Q: A single tryptophan stands out in this largely helical site on a pyrophosphatase from Micrococcales. Here is the target: MELHAVGEAVESVSRTYAAKFDLQRTDEWFMLKLQEEVGELTQAFVDLNGMGRDRGLSGDEKREAFANECADVLAHLLLLARSQGVDLPAAVEAKWLRCGTAPTTDTGFARQPH

And the starting minibinder, 72 residues long: SEEEERKALIAKYMKEYNRLMRKLARKIAKFGGNEEDKDEIEDLQDQAEKVRKKMRKPVFGEDDDDEEARHF

How do they meet?

A: Mainly through the binder's first two helices, which run along the target from that tryptophan, W29, to a loop carrying M51 and R53. All structures and outcomes here are computed, with no experimental confirmation. Each mutant is compared with the parent, the best design so far, and substitutions are always in the binder.

Q: What do K27A, E49K and M55V do?

A: The modelled interaction gets stronger, and this mutant becomes the parent. On helix 2, binder E49 has no lasting contact, whereas lysine hydrogen-bonds to target Q43. V55 rests against target L32 as methionine does, and position 27 stays out of contact. The new bond may help, but the three substitutions cannot be separated.

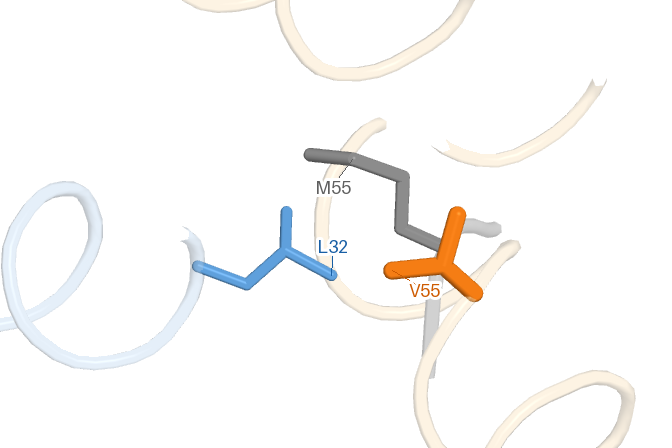
M55V beside target L32, with the old side chain gray, the new one orange and target residues blue. Dashes in these pictures mark polar contacts in a single prediction; the discussion ignores those that don't recur across predictions.

Q: And D66N with A69V, near the C-terminus?

A: They are predicted to be neutral, so the parent stays. Neither position engages the target steadily, before or after.

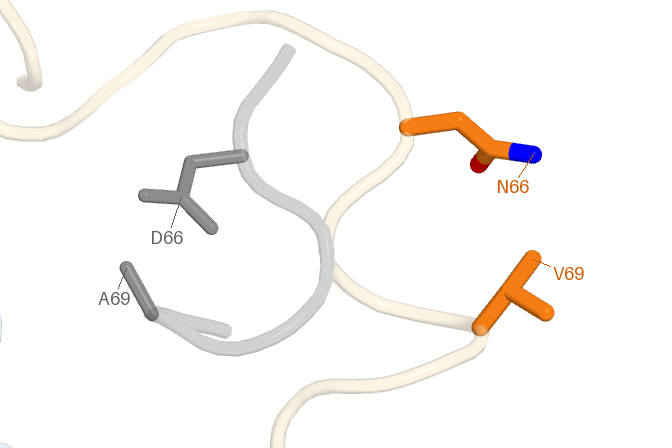
A69V and D66N, with the old binder overlaid on the new pose and no target residue near enough to draw.

Q: How about Y17F, F31L and E62K?

A: This mutant underperforms in silico and is dropped. In the parent, Y17 on helix 1 lies against target Q35, while in the loops F31 meets target M51, and E62 touches target L23 and hydrogen-bonds to W29. The mutant cannot be placed reliably, so it is unclear which change matters.

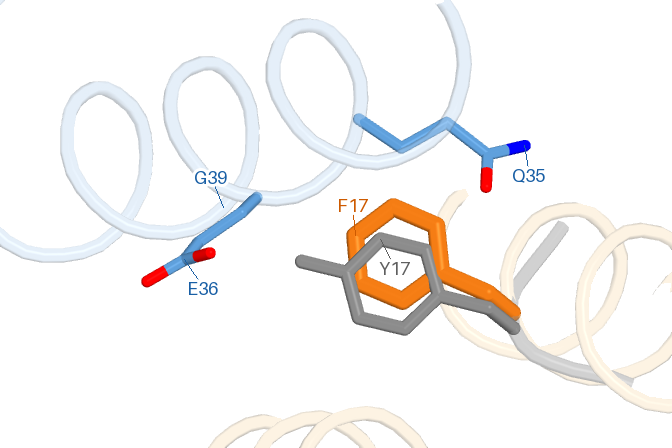
Y17F with target Q35, E36 and G39.

Q: What comes of L24A, Q45L and A69V?

A: They give a better predicted binder, and all are kept. Shortening L24 on helix 1 gives up its contact with target T42. On helix 2, leucine takes over glutamine's place against target Q43, and nearby binder E42 gains a hydrogen bond to Q43. V69 makes no steady contact. A nonpolar side chain may suit position 45 because it can cover the hydrocarbon part of Q43.

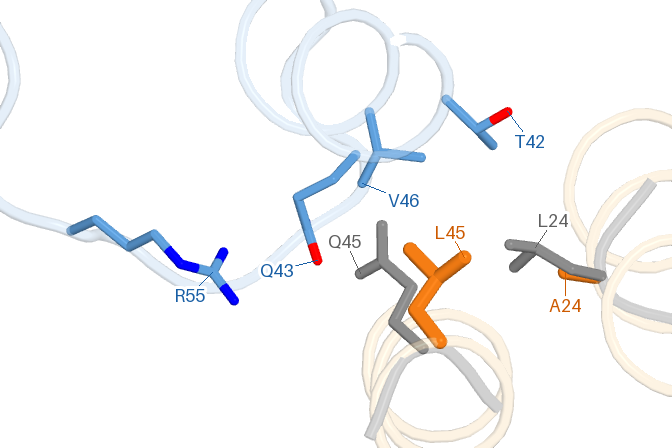
Q45L and L24A with target T42, Q43, V46 and R55.

Q: What about M21Q, K49A and E67S?

A: The modelled interaction gets weaker, and the parent stands. M21 on helix 1 fits against target G39 and T42, which glutamine only grazes. A49 loses lysine's bond to target Q43, and S67 loses a faint touch on target E40. These losses plausibly outweigh a new backbone hydrogen bond from binder F72 to target H76.

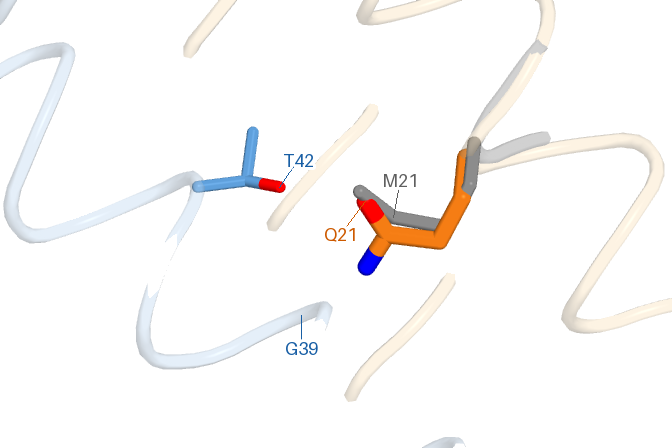
M21Q with target G39 and T42.

Q: And L45W with R52Q, both on helix 2?

A: The pair is predicted to be strongly deleterious and is discarded. The parent's L45 sits on target Q43, and its R52 lies against target L32 and forms a salt bridge with E36. No dependable pose emerges for the mutant. Tryptophan may be too bulky, and glutamine cannot form a salt bridge; either could be responsible.

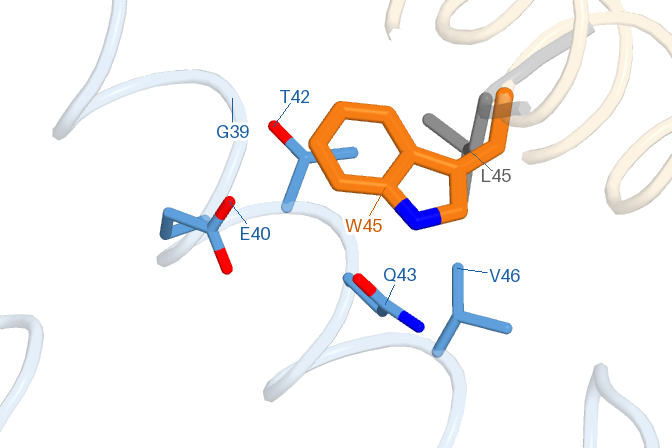
L45W with target G39, E40, T42, Q43 and V46.

Q: How do F60L, D63L and D66N fare?

A: They outperform the parent in silico and are carried forward. At the end of helix 2, F60 presses on target W29 and L32, whereas leucine only brushes L23 and W29. In the following loop, L63 reaches target L23, which aspartate does not, and N66 skims target F21. Binder R52 also gains a salt bridge with target E40, amid other shifts. Pairing leucine with leucine at this hydrophobic patch may make up for the lost ring.

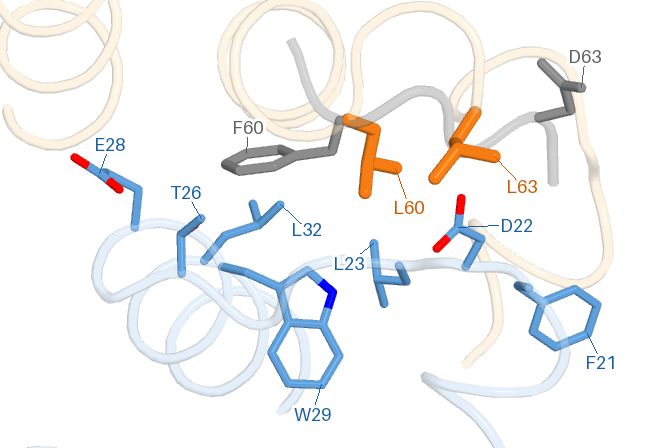
F60L and D63L amid target F21, L23, W29 and L32.

Q: What happens with I41V, E42I and R52V on helix 2?

A: The result is a far poorer predicted binder, which is not kept. In the parent, I41 contacts target V46, and R52 pairs with target E40. E42, although close to the like charge of target D47, forms salt bridges with target R53 and R55 and hydrogen-bonds to Q43 and the R53 backbone. The mutant's placement is uncertain, but isoleucine and valine could supply none of those polar links.

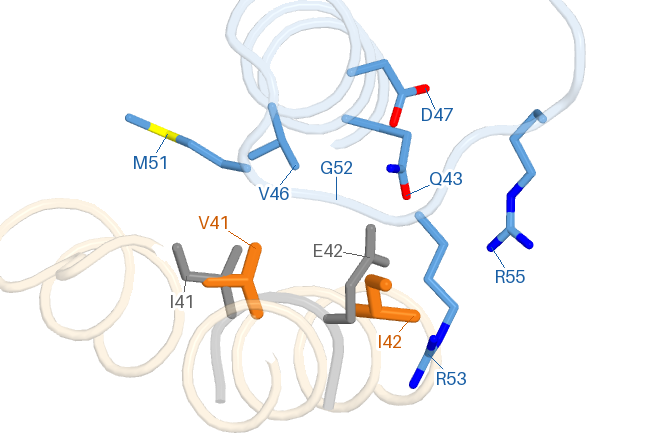
E42I and I41V with target Q43, V46, R53 and R55.

Q: And E4G with Y17N, on helix 1?

A: These are predicted to be beneficial, giving a new parent. Position 4 stays clear of the target. Y17 leans on target Q35 and hydrogen-bonds to its backbone, while asparagine hardly reaches it. Meanwhile, binder R52 settles against Q35, L45 reaches target T42, and K49 trades its bond to target Q43 for a salt bridge with E40. Binder N18 and I28 lose contacts too. The smaller residue may let helix 2 seat differently, though E4G could contribute.

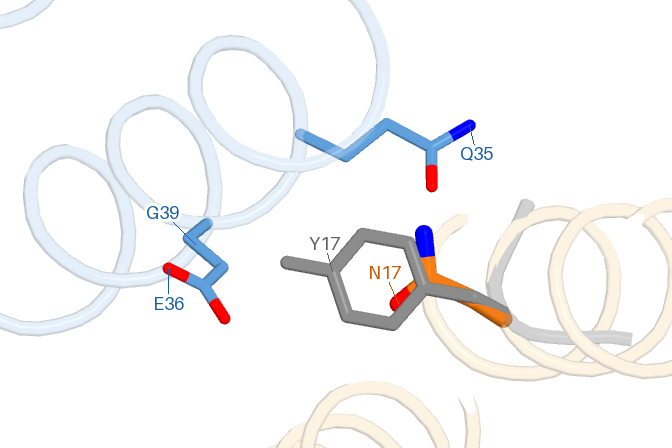
Y17N with target Q35, E36 and G39.

Q: What of E2A, E35Q and H71R, one in each helix?

A: The modelled interaction is about the same, and the parent is retained. Binder positions 2 and 35 have no steady partner either way, and both histidine and arginine at 71 only graze target K33.

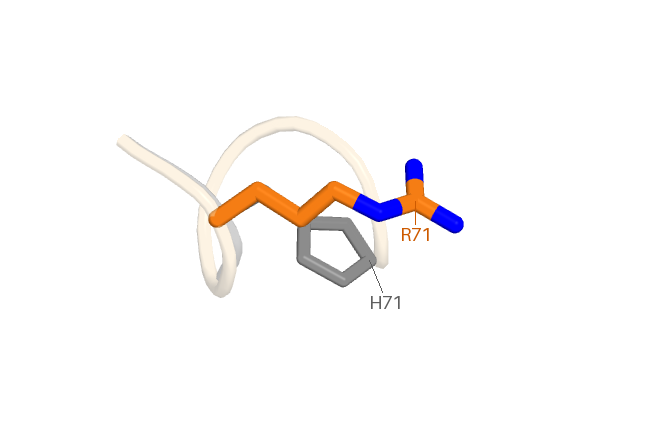
H71R, with no target residue near enough to draw.

Q: How about K7Q and L45Q?

A: This mutant underperforms badly in silico and is set aside. Position 7 on helix 1 brushes target E28 either way. Q45 keeps leucine's contacts with target T42 and Q43 and even adds hydrogen bonding to Q43, but binder R52 leaves target Q35, and V59 leaves target E28 and W29. Burying an amide costs it its bonds to water, so new hydrogen bonds need not bring a net gain. That reading fits the earlier Q45L mutant, although K7Q also removes a positive charge near E28.

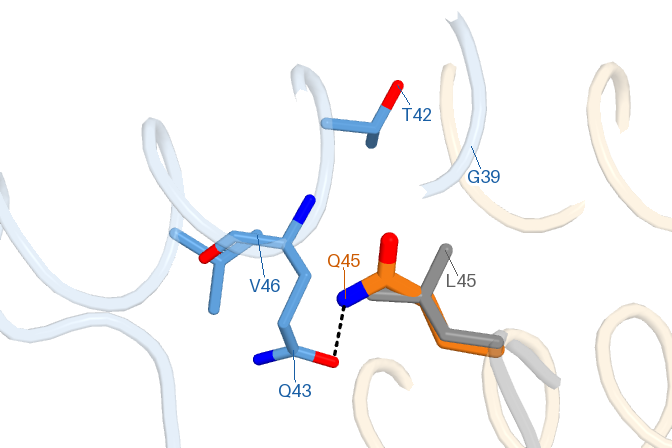
L45Q with target G39, T42, Q43 and V46.

Q: What does K30A do alone?

A: It is predicted to be neutral and is not adopted. Neither lysine nor alanine at this helix 1 position holds a contact with the target.

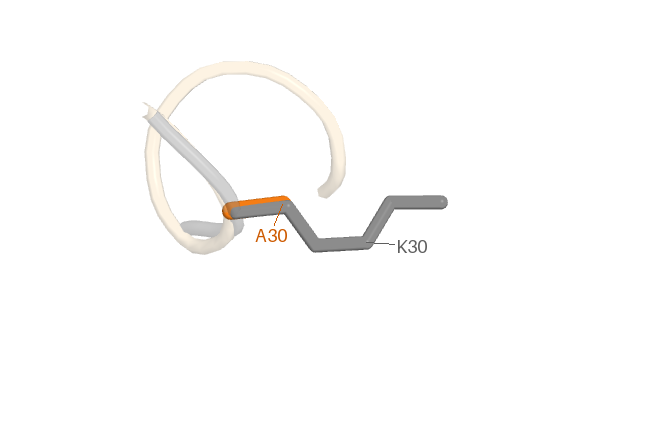
K30A, with no target residue near enough to draw.

Q: And M21S alone?

A: The modelled interaction gets much weaker, so methionine stays. M21 reaches target T42, and serine has no lasting contact. Other contacts shift, including loss of the salt bridge from binder K49 to target E40. Since glutamine also makes little contact here, the position seems to need a long nonpolar side chain to fill the space beside target G39, which has no side chain.

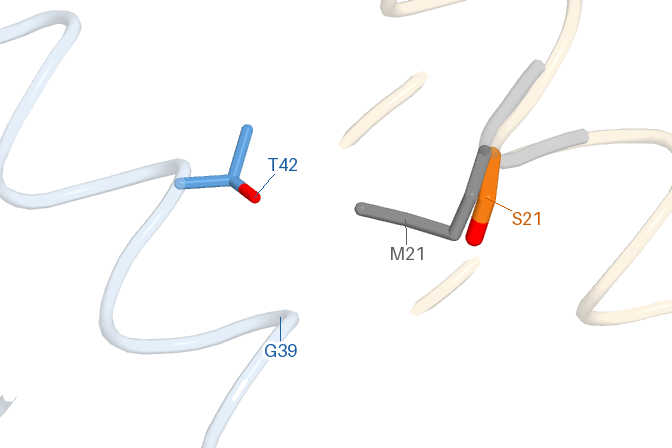
M21S with target G39 and T42.

Q: What about H71R alone?

A: It makes a better predicted binder and joins the parent. Histidine on helix 3 grazes target K33, and arginine has no steady contact, so the contacts do not explain the gain. The same substitution is predicted to be neutral alongside E2A and E35Q, which argues for caution in generalizing.

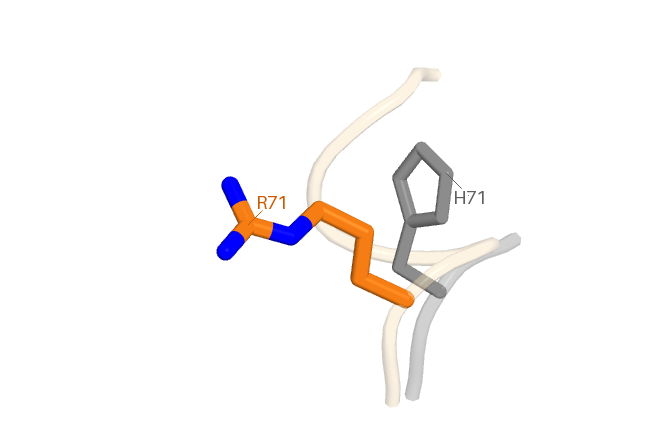
H71R on its own, with no target residue close enough to show.

Q: And L45M with R70Q?

A: They are predicted to be deleterious and are left out. M45 touches target T42 and Q43 just as leucine does, and position 70 on helix 3 skims target K33 either way. The contacts reveal no cause, though flexible methionine may fit less snugly than branched leucine.

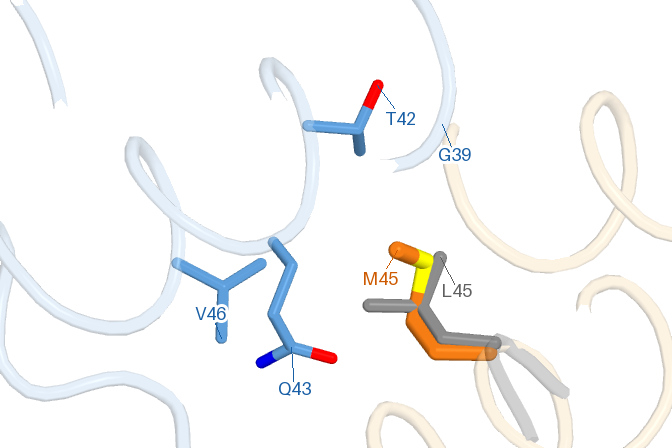
L45M with target G39, T42, Q43 and V46.

Q: What does R52K do?

A: It underperforms by a wide margin in silico, so arginine remains. Binder R52 spans target Q35 and E36, while lysine keeps only E36. Binder K49 also loses its salt bridge with target E40, and V59 slips off target E28 and L32. Charge alone appears insufficient, and arginine's broad, flat end may be what seats helix 2. The mutants carrying glutamine or valine here are consistent with that.

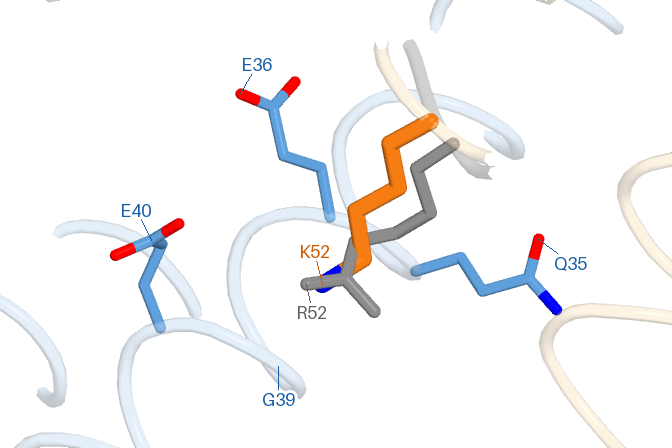
R52K with target Q35, E36, G39 and E40.

Q: Which design comes out best overall?

A: The parent that includes H71R, a far better predicted binder than the start, with a confidently modelled interface. It carries E4G, Y17N, L24A, K27A, Q45L, E49K, M55V, F60L, D63L, D66N, A69V and H71R.

Its sequence is: SEEGERKALIAKYMKENNRLMRKAARAIAKFGGNEEDKDEIEDLLDQAKKVRKKVRKPVLGELDDNEEVRRF

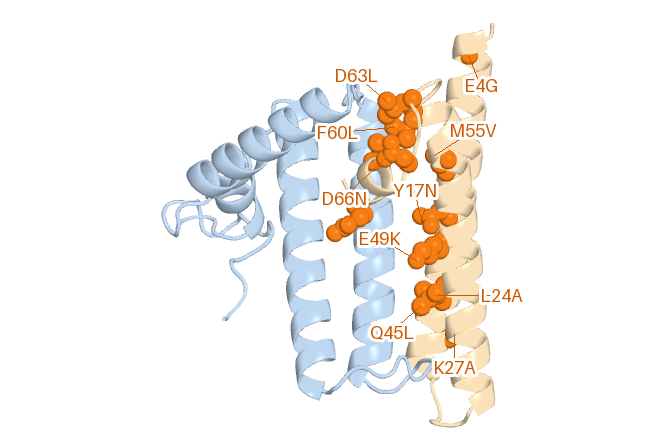
The whole final complex, with the target pale blue, the binder pale orange and side chains that differ from the start as orange spheres.

Q: So what does this target want from a binder?

A: Single substitutions give the clearest evidence: the predictions favor methionine at binder position 21, against target T42, and arginine at 52, across target Q35 and E36. Grouped substitutions suggest leucine at 45, over target T42 and Q43, glutamate at 42, facing target R53 and R55, and lysine at 49, near target E40.

The modelled interface also relies on nonpolar packing. Binder I28, F31 and I41 cover target V46 and M51; M14, V55 and V59 gather at target L32; and L60, L63, V69 and F72 cover the patch formed by target F21, L23 and W29.

The predictions argue against a short or polar residue at binder position 21, even the conservative lysine at 52 and, less certainly, an amide or bulky ring at 45 or loss of the charge at 42.